# Designing a minibinder against spore coat protein Z

The target is spore coat protein Z from the Bacillaceae, or possibly one domain of it. The site is a patch of beta strands and neighboring loops, with both hydrophobic and charged side chains. The binder is a helical protein of 75 residues.

Target sequence: METCKSCACHYFKDAKKGISFLLILDGSNEPLSLGQTERPTELSFVCFKDNCCVTFSYLTAEREVQLVILNCEEIAVVIPLD

Starting design: SEKKEKEKELKRIALQVARIQVKMGFSSAEKSLMDLPIMRIVMRLLFGEASPEEQRKIFLKVEKEVMKQIKKELN

This is the structural model for those sequences.
């Protein structure tokens, strides 16, 4: 099987410290929004795994810390935030 | 007071973040919560109206308490 080859996969292999991200997934024209909100979700990188799974953390509208696991092959756009 | 409640909320969230860092095996979790972008988001949410100097003072106080609690949990 081929390893994770998308631009997003290569980007997260060298995990960038100290920045958060907005992401646009394949098939979407808007930044990913998690939970029951229209606002784009600011995602903090946690880890990257050999199976193309990238784990992020974020803060819900209820102020709870949540994790989300995404397939980096399905991330079309990575928007770094300062 | 409102400030006391926000500090309690900051501590609660920071503990969740620190526990995630420990679970994921990151050696810097005990030393660098301020470097995590999620903590900057939380500080903006809870204390965005305070001066940068006040925000730093509040965060350092809470971080000290959080790391003390994390050390107890690891023992």
């Amino acid at each position: 099987m081929e390893t994770c080859k998308s631009c997003a996969c290569h980007y997260f292999k060298d995990a960038k410290k100290g920045i958060s991200f907005l992401l646009i997934l394949d098939g979407s024209n808007e930044p990913l929004s998690l939970g029951q909100t229209e606002r784009p979700t600011e995602l903090s990188f946690v880890c990257f795994k050999d199976n193309c799974c990238v784990t992020f953390s974020y803060l819900t509208a209820e102020r709870e810390v949540q994790l989300v696991i995404l397939n980096c092959e399905e991330i079309a756009v990575v928007i770094p935030l300062d | 007071s409102e400030k006391k409640e926000k500090e309690k909320e900051l501590k609660r969230i920071a503990l969740q973040v620190a526990r995630i860092q420990v679970k994921m095996g990151f050696s810097s979790a005990e030393k660098s919560l301020m470097d995590l972008p999620i903590m900057r988001i939380v500080m903006r949410l809870l204390f965005g109206e305070a001066s940068p100097e006040e925000q730093r003072k509040i965060f350092l106080k809470v971080e000290k308490e959080v790391m003390k609690q994390i050390k107890k949990e690891l023992n």

All structures and binding effects described here are computed, not measured. Each variant is built on and compared with the working design, the best one so far. Mutations are always in the binder.

## 1. Positions 9 and 45

Mutating glutamate 9 to lysine and leucine 45 to lysine is expected to reduce affinity sharply. Both original residues pack against the target's Arg63, and the variant has no reliable docked position. Two new positive charges beside an arginine may be repelled. The starting design stays.

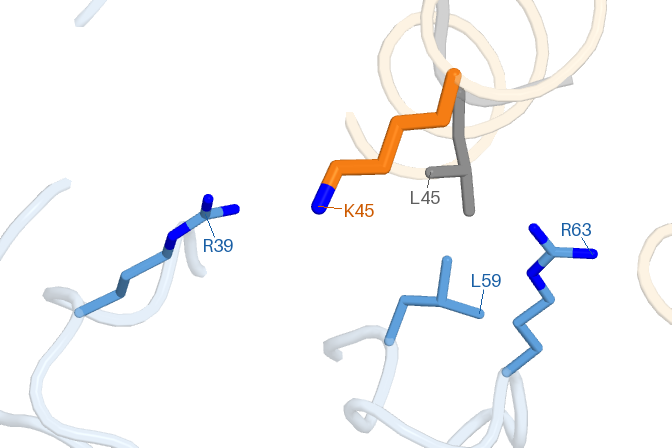
Leucine 45 to lysine, overlaid on the earlier pose near target Arg39, Leu59 and Arg63, with the old side chain gray, the new one orange and target residues blue. Here and below, any dashes link polar atoms that lie close in one sampled model; the description keeps to bonds found in a majority of the models.

## 2. Positions 9, 44 and 45

Glutamate 9 to isoleucine, arginine 44 to valine and leucine 45 to isoleucine give a large predicted loss. Valine cannot keep Arg44's salt bridge to target Glu42, and both isoleucines replace residues lying against target Arg63. The binder's placement becomes uncertain, and the mutations are dropped.

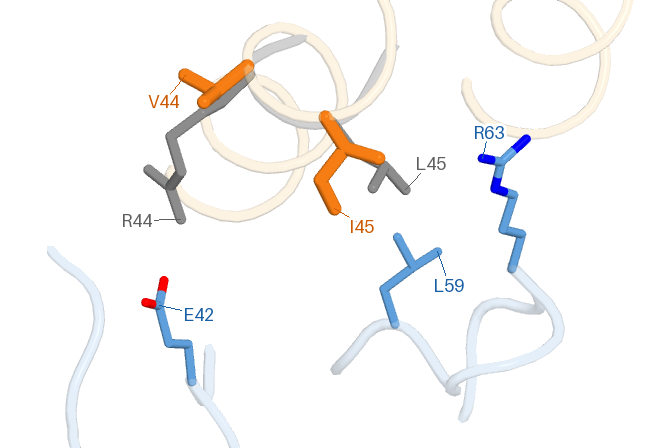
Leucine 45 to isoleucine and arginine 44 to valine, overlaid on the earlier pose near target Glu42, Leu59 and Arg63.

## 3. Positions 17, 40 and 41

With valine 17 to isoleucine, arginine 40 to phenylalanine and isoleucine 41 to arginine, the variant is expected to be a much weaker binder. Originally, Val17 and Ile41 pack on target Val65 and Glu42, respectively, while Arg40 hydrogen-bonds to the backbone of target Gly18. A phenylalanine side chain cannot make that bond, but without a dependable pose the cause stays open.

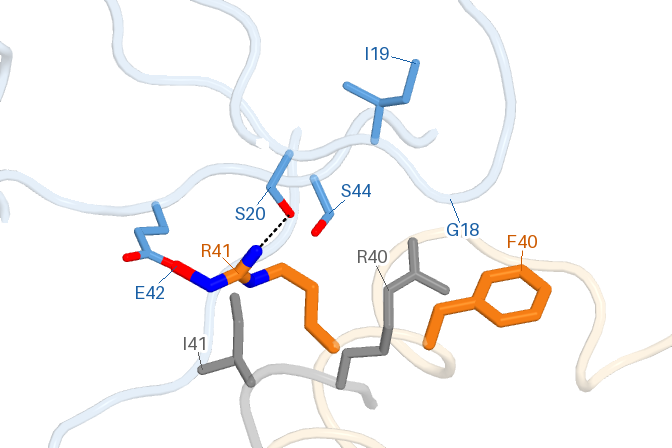
Isoleucine 41 to arginine and arginine 40 to phenylalanine, with target Gly18, Ser20 and Glu42.

## 4. Positions 37, 45 and 46

Changing proline 37 to lysine, leucine 45 to phenylalanine and leucine 46 to phenylalanine is predicted to be very harmful. Pro37 nestles against target Gly18, Ile19, Ser20 and Ser44, while Leu45 rests on target Arg63 and Leu46 grazes it. Three larger side chains may crowd these spots, though no trustworthy complex emerges to show it.

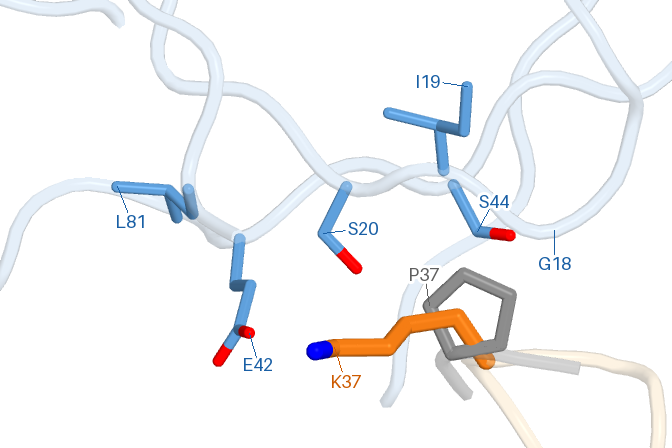
Proline 37 to lysine, with target Gly18, Ile19, Ser20 and Ser44.

## 5. Positions 35, 37 and 40

Aspartate 35 to serine, proline 37 to leucine and arginine 40 to isoleucine are expected to reduce affinity greatly. All three original residues meet target Gly18, Asp35 only lightly. Losing the proline's fit and the arginine's hydrogen bond together could explain why the docking becomes unreliable.

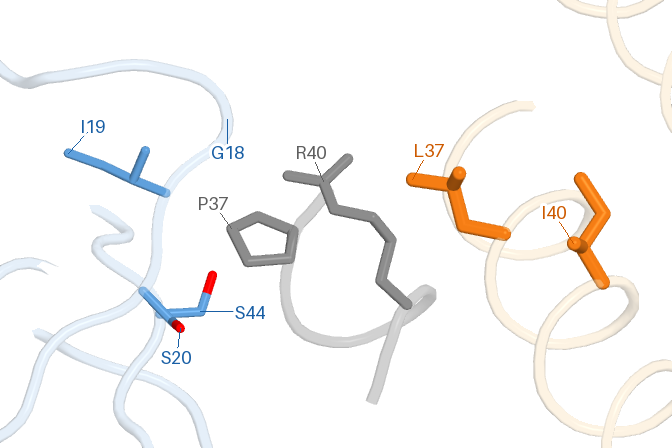
Proline 37 to leucine and arginine 40 to isoleucine, overlaid on the earlier pose near target Gly18, Ile19, Ser20 and Ser44.

## 6. Position 12

Arginine 12 to lysine, alone, is predicted to be harmful. In the first helix, Arg12 forms a salt bridge with target Glu64 and a hydrogen bond to the backbone of target Arg63. Lysine keeps the charge yet yields no convincing pose, suggesting that arginine's reach and multiple hydrogen-bond donors matter.

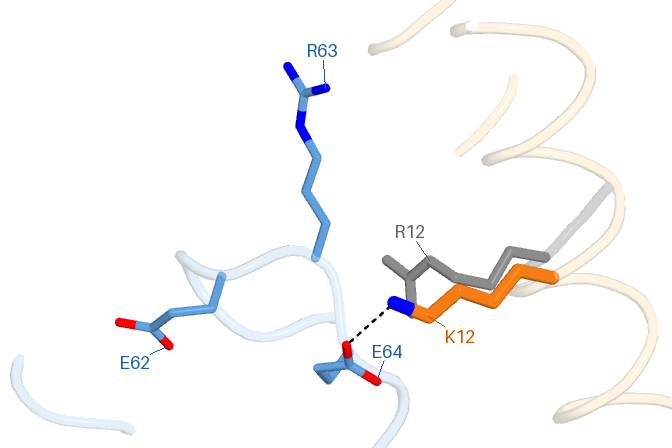
Arginine 12 to lysine, with target Glu62, Arg63 and Glu64.

## 7. Position 12

Mutating arginine 12 to histidine gives a predicted loss and leaves the binding mode unresolved. Shorter and mostly uncharged, histidine probably cannot engage both Glu64 and the Arg63 backbone on the target. Arg12 is retained.

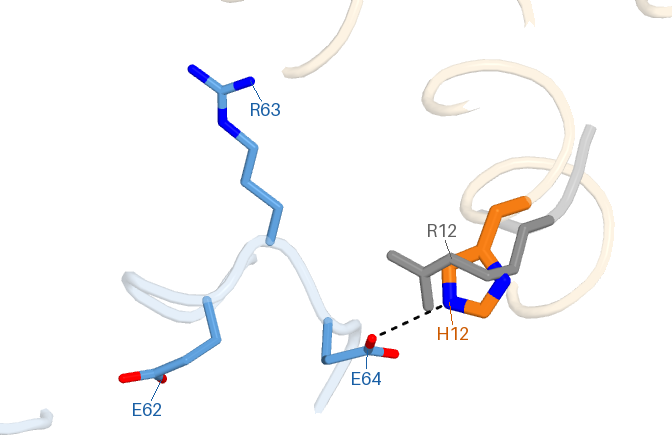
Arginine 12 to histidine, with target Glu62, Arg63 and Glu64.

## 8. Positions 12, 26 and 69

Arginine 12 to lysine, phenylalanine 26 to lysine and glutamine 69 to glutamate are expected to make a weaker binder. Phe26, in a loop, packs on target Val46, while Gln69, in the third helix, has no stable contact. The pose is again uncertain. Since Lys12 alone gives a predicted loss, little can be inferred about the other two.

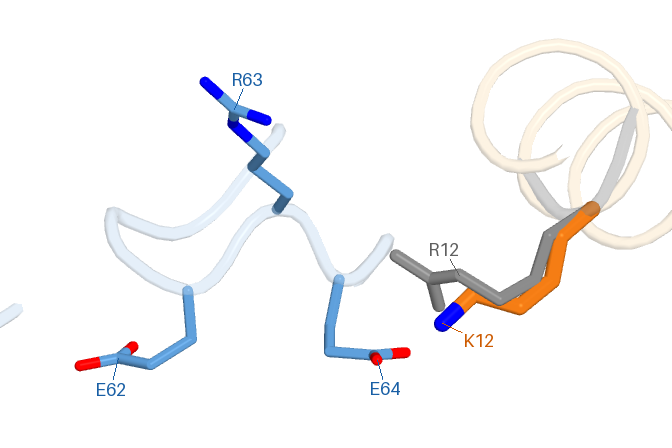
Arginine 12 to lysine in the triple variant, with target Glu62, Arg63 and Glu64.

## 9. Positions 37, 38 and 46

The combination of proline 37 to leucine, isoleucine 38 to proline and leucine 46 to tyrosine is expected to reduce affinity. Besides replacing Pro37, it removes Ile38, which packs on target Ser57, Tyr58 and Val65. The relocated proline might distort the second helix, but the modelled complex is too uncertain to tell.

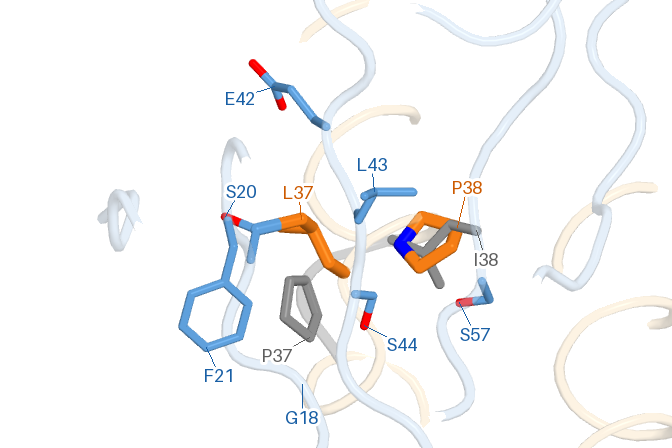
Proline 37 to leucine and isoleucine 38 to proline, with target Gly18, Ser20, Ser44 and Ser57.

## 10. Positions 12 and 46

A large predicted loss follows from arginine 12 to tryptophan and leucine 46 to isoleucine. Tryptophan is bulky and cannot form the salt bridge to target Glu64, making it a likelier cause than the change at the peripheral Leu46. No reliable pose is available to check this.

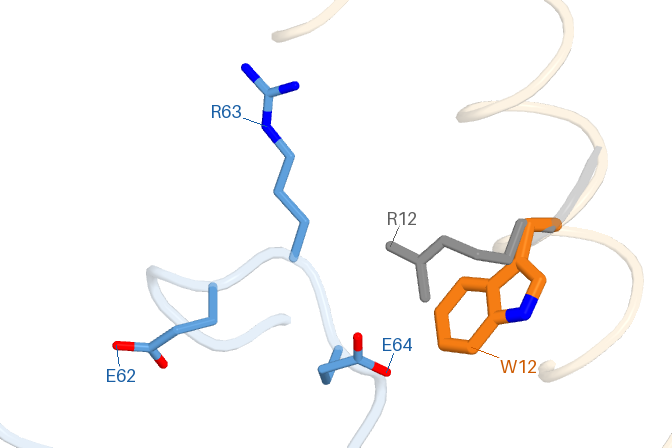
Arginine 12 to tryptophan, overlaid on the earlier pose near target Glu62, Arg63 and Glu64.

## 11. Positions 12, 26 and 46

Arginine 12 to glutamine, phenylalanine 26 to tryptophan and leucine 46 to isoleucine are predicted to be harmful. Glutamine offers no charge to target Glu64, and tryptophan adds bulk beside target Val46. The variant cannot be placed with confidence, so the starting design remains the working design.

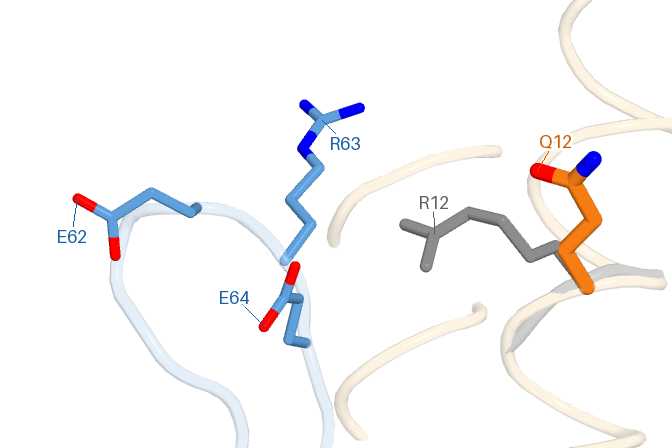
Arginine 12 to glutamine, with target Glu62, Arg63 and Glu64.

## 12. Positions 14 and 26

Mutating alanine 14 to methionine and phenylalanine 26 to leucine is expected to enhance affinity. Position 14 has no lasting target contact before or after, and Leu26 only brushes target Lys17 and Val46, where phenylalanine packs on Val46. These contacts do not explain the result, though packing within the binder might. Both mutations enter the working design.

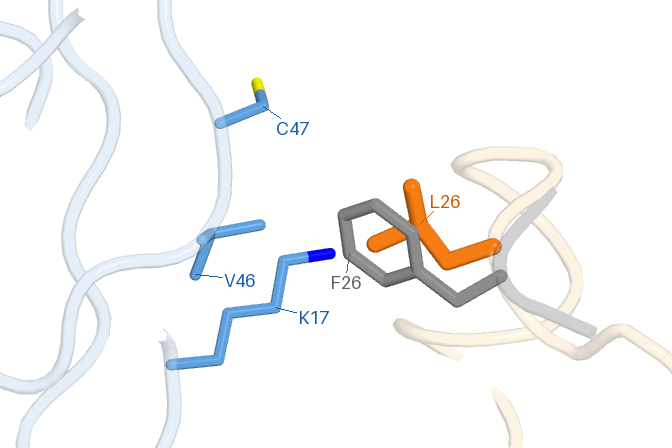
Phenylalanine 26 to leucine, with target Lys17, Val46 and Cys47.

## 13. Positions 4, 35 and 36

Lysine 4 to glutamate, aspartate 35 to glutamate and leucine 36 to alanine give a predicted gain. Position 4 stays off the interface, and a light touch on target Gly18 passes from position 35 to Ala36. Binder Leu33 now packs on target Lys17 and binder Met34 on target Val46, while binder Ile38 leaves target Tyr58. The second helix may be settling differently against the site. All three mutations are carried forward.

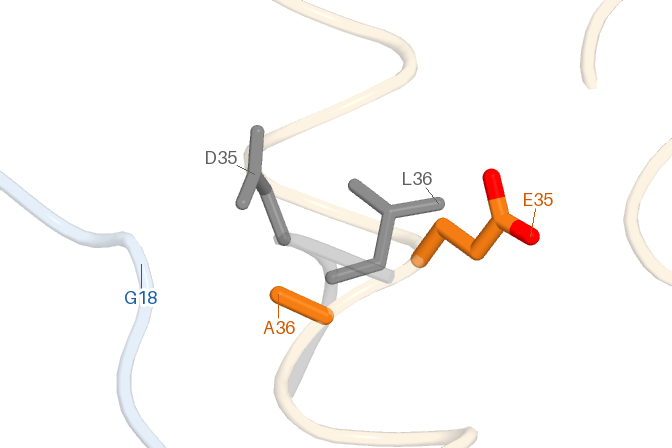
Leucine 36 to alanine and aspartate 35 to glutamate, with target Gly18.

## 14. Positions 37 and 38

With proline 37 to tyrosine and isoleucine 38 to histidine, the variant is expected to be a far weaker binder. Tyr37 packs on target Ser20, Glu42, Leu43 and Ser44 and hydrogen-bonds to the Glu42 backbone, but gives up Gly18 and Ile19. His38, like the isoleucine, makes only glancing contacts, and binder Arg40 gains a hydrogen bond to target Ser20. The new bonds apparently do not compensate, perhaps because the close fit at Gly18 matters more. The working design is unchanged.

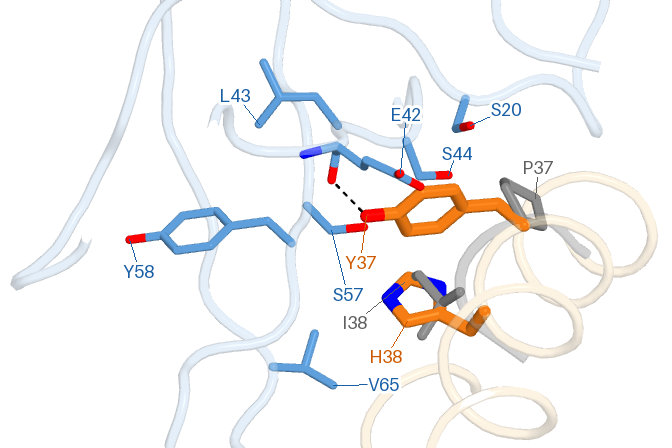
Proline 37 to tyrosine and isoleucine 38 to histidine, with target Ser20, Glu42, Leu43, Ser44, Ser57 and Val65.

## 15. Position 10

Leucine 10 to glycine is predicted to be helpful. Neither residue holds a contact with the target, but binder Ile13 gains packing on target Arg63 and binder Ile41 loses it on target Glu42. Glycine usually destabilizes helices, so the effect may be indirect, through a small shift in how the helices sit. Gly10 joins the working design.

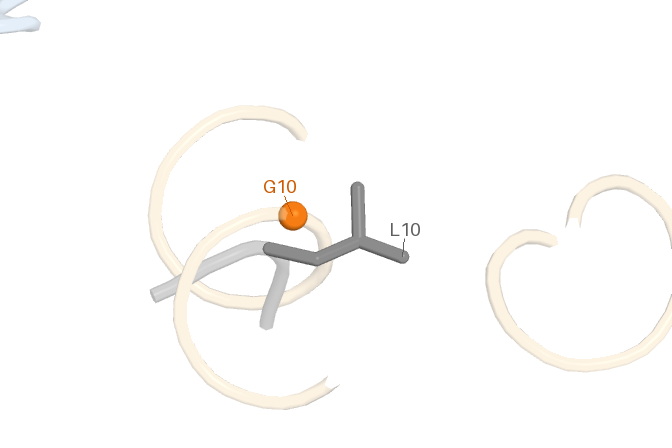
Leucine 10 to glycine, with no target residue close enough to draw.

## 16. Positions 24, 40 and 41

Methionine 24 to phenylalanine, arginine 40 to serine and isoleucine 41 to arginine are expected to reduce affinity substantially. Phe24 trades target Val46 for Cys47, Thr55 and Leu67, and Arg41 gains a salt bridge to target Glu42 and packing on Leu59. However, Ser40 loses the hydrogen bond to target Gly18, and binder Leu45 comes off target Arg63. The lost contacts seem to outweigh the new ones, and the variant is set aside.

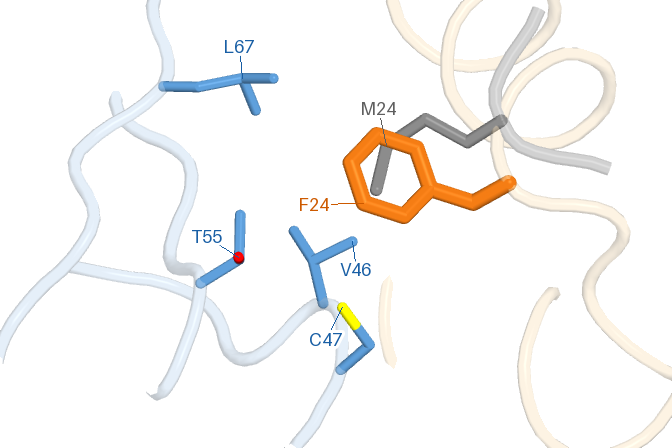
Methionine 24 to phenylalanine, with target Val46, Cys47, Thr55 and Leu67.

## 17. Positions 13, 30 and 40

Isoleucine 13 to threonine, glutamate 30 to methionine and arginine 40 to tryptophan bring a large predicted loss. Threonine offers less hydrophobic surface to target Leu59 and Arg63, and tryptophan is unlikely to reproduce the bond to target Gly18. Glu30 only skims target Val46 and Cys47. With no dependable pose, the effects cannot be separated, and none is kept.

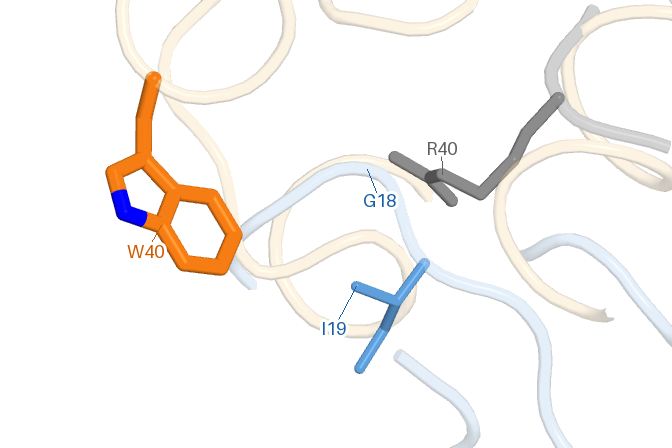
Arginine 40 to tryptophan, overlaid on the earlier pose near target Gly18 and Ile19.

## The resulting design

The best design is variant 15, which carries Glu4, Gly10, Met14, Leu26, Glu35 and Ala36. It is expected to be a much stronger binder than the starting design, and its interface is predicted with confidence.

Final design: SEKEEKEKEGKRIMLQVARIQVKMGLSSAEKSLMEAPIMRIVMRLLFGEASPEEQRKIFLKVEKEVMKQIKKELN

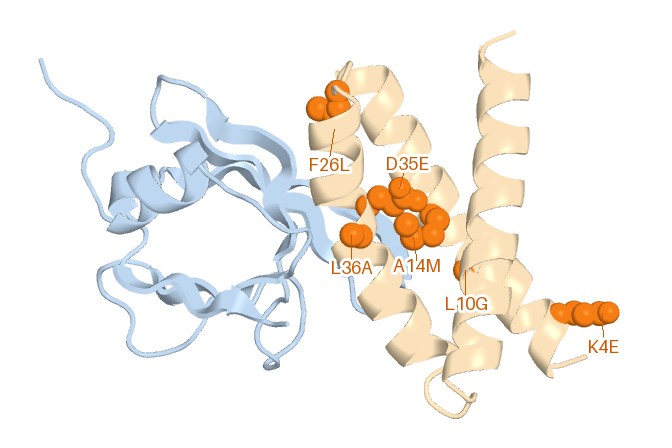
The final complex, with the target pale blue, the binder pale orange and the side chains that differ from the start as orange spheres.

## What this target wants

The predictions favor a hydrophobic center flanked by polar anchors. Binder Ile13, Val17 and Ile20 cover target Leu59, Val65 and Leu67, while binder Met24, Leu26 and Met34 gather on target Val46. Binder Leu33 lies against target Lys16, Lys17 and Phe45.

On one flank, arginine is preferred at binder position 12, linking target Glu64 and the Arg63 backbone. Binder Gln16 hydrogen-bonds to Glu64 and the Val65 backbone, and binder Glu9 and Leu45 hold the Arg63 side chain through a salt bridge and packing. On the other flank, the models favor compact Ala36 and Pro37 against target Gly18, with binder Arg40 bonding to its backbone and binder Arg44 pairing with target Glu42.

The predictions argue against replacing Arg12, even with lysine. They also disfavor lysines beside target Arg63, larger residues at position 37 and loss of Arg40, although those changes are tested only in combinations. The predicted gains come from mutations at the rim of the interface or away from it, with the anchors left in place.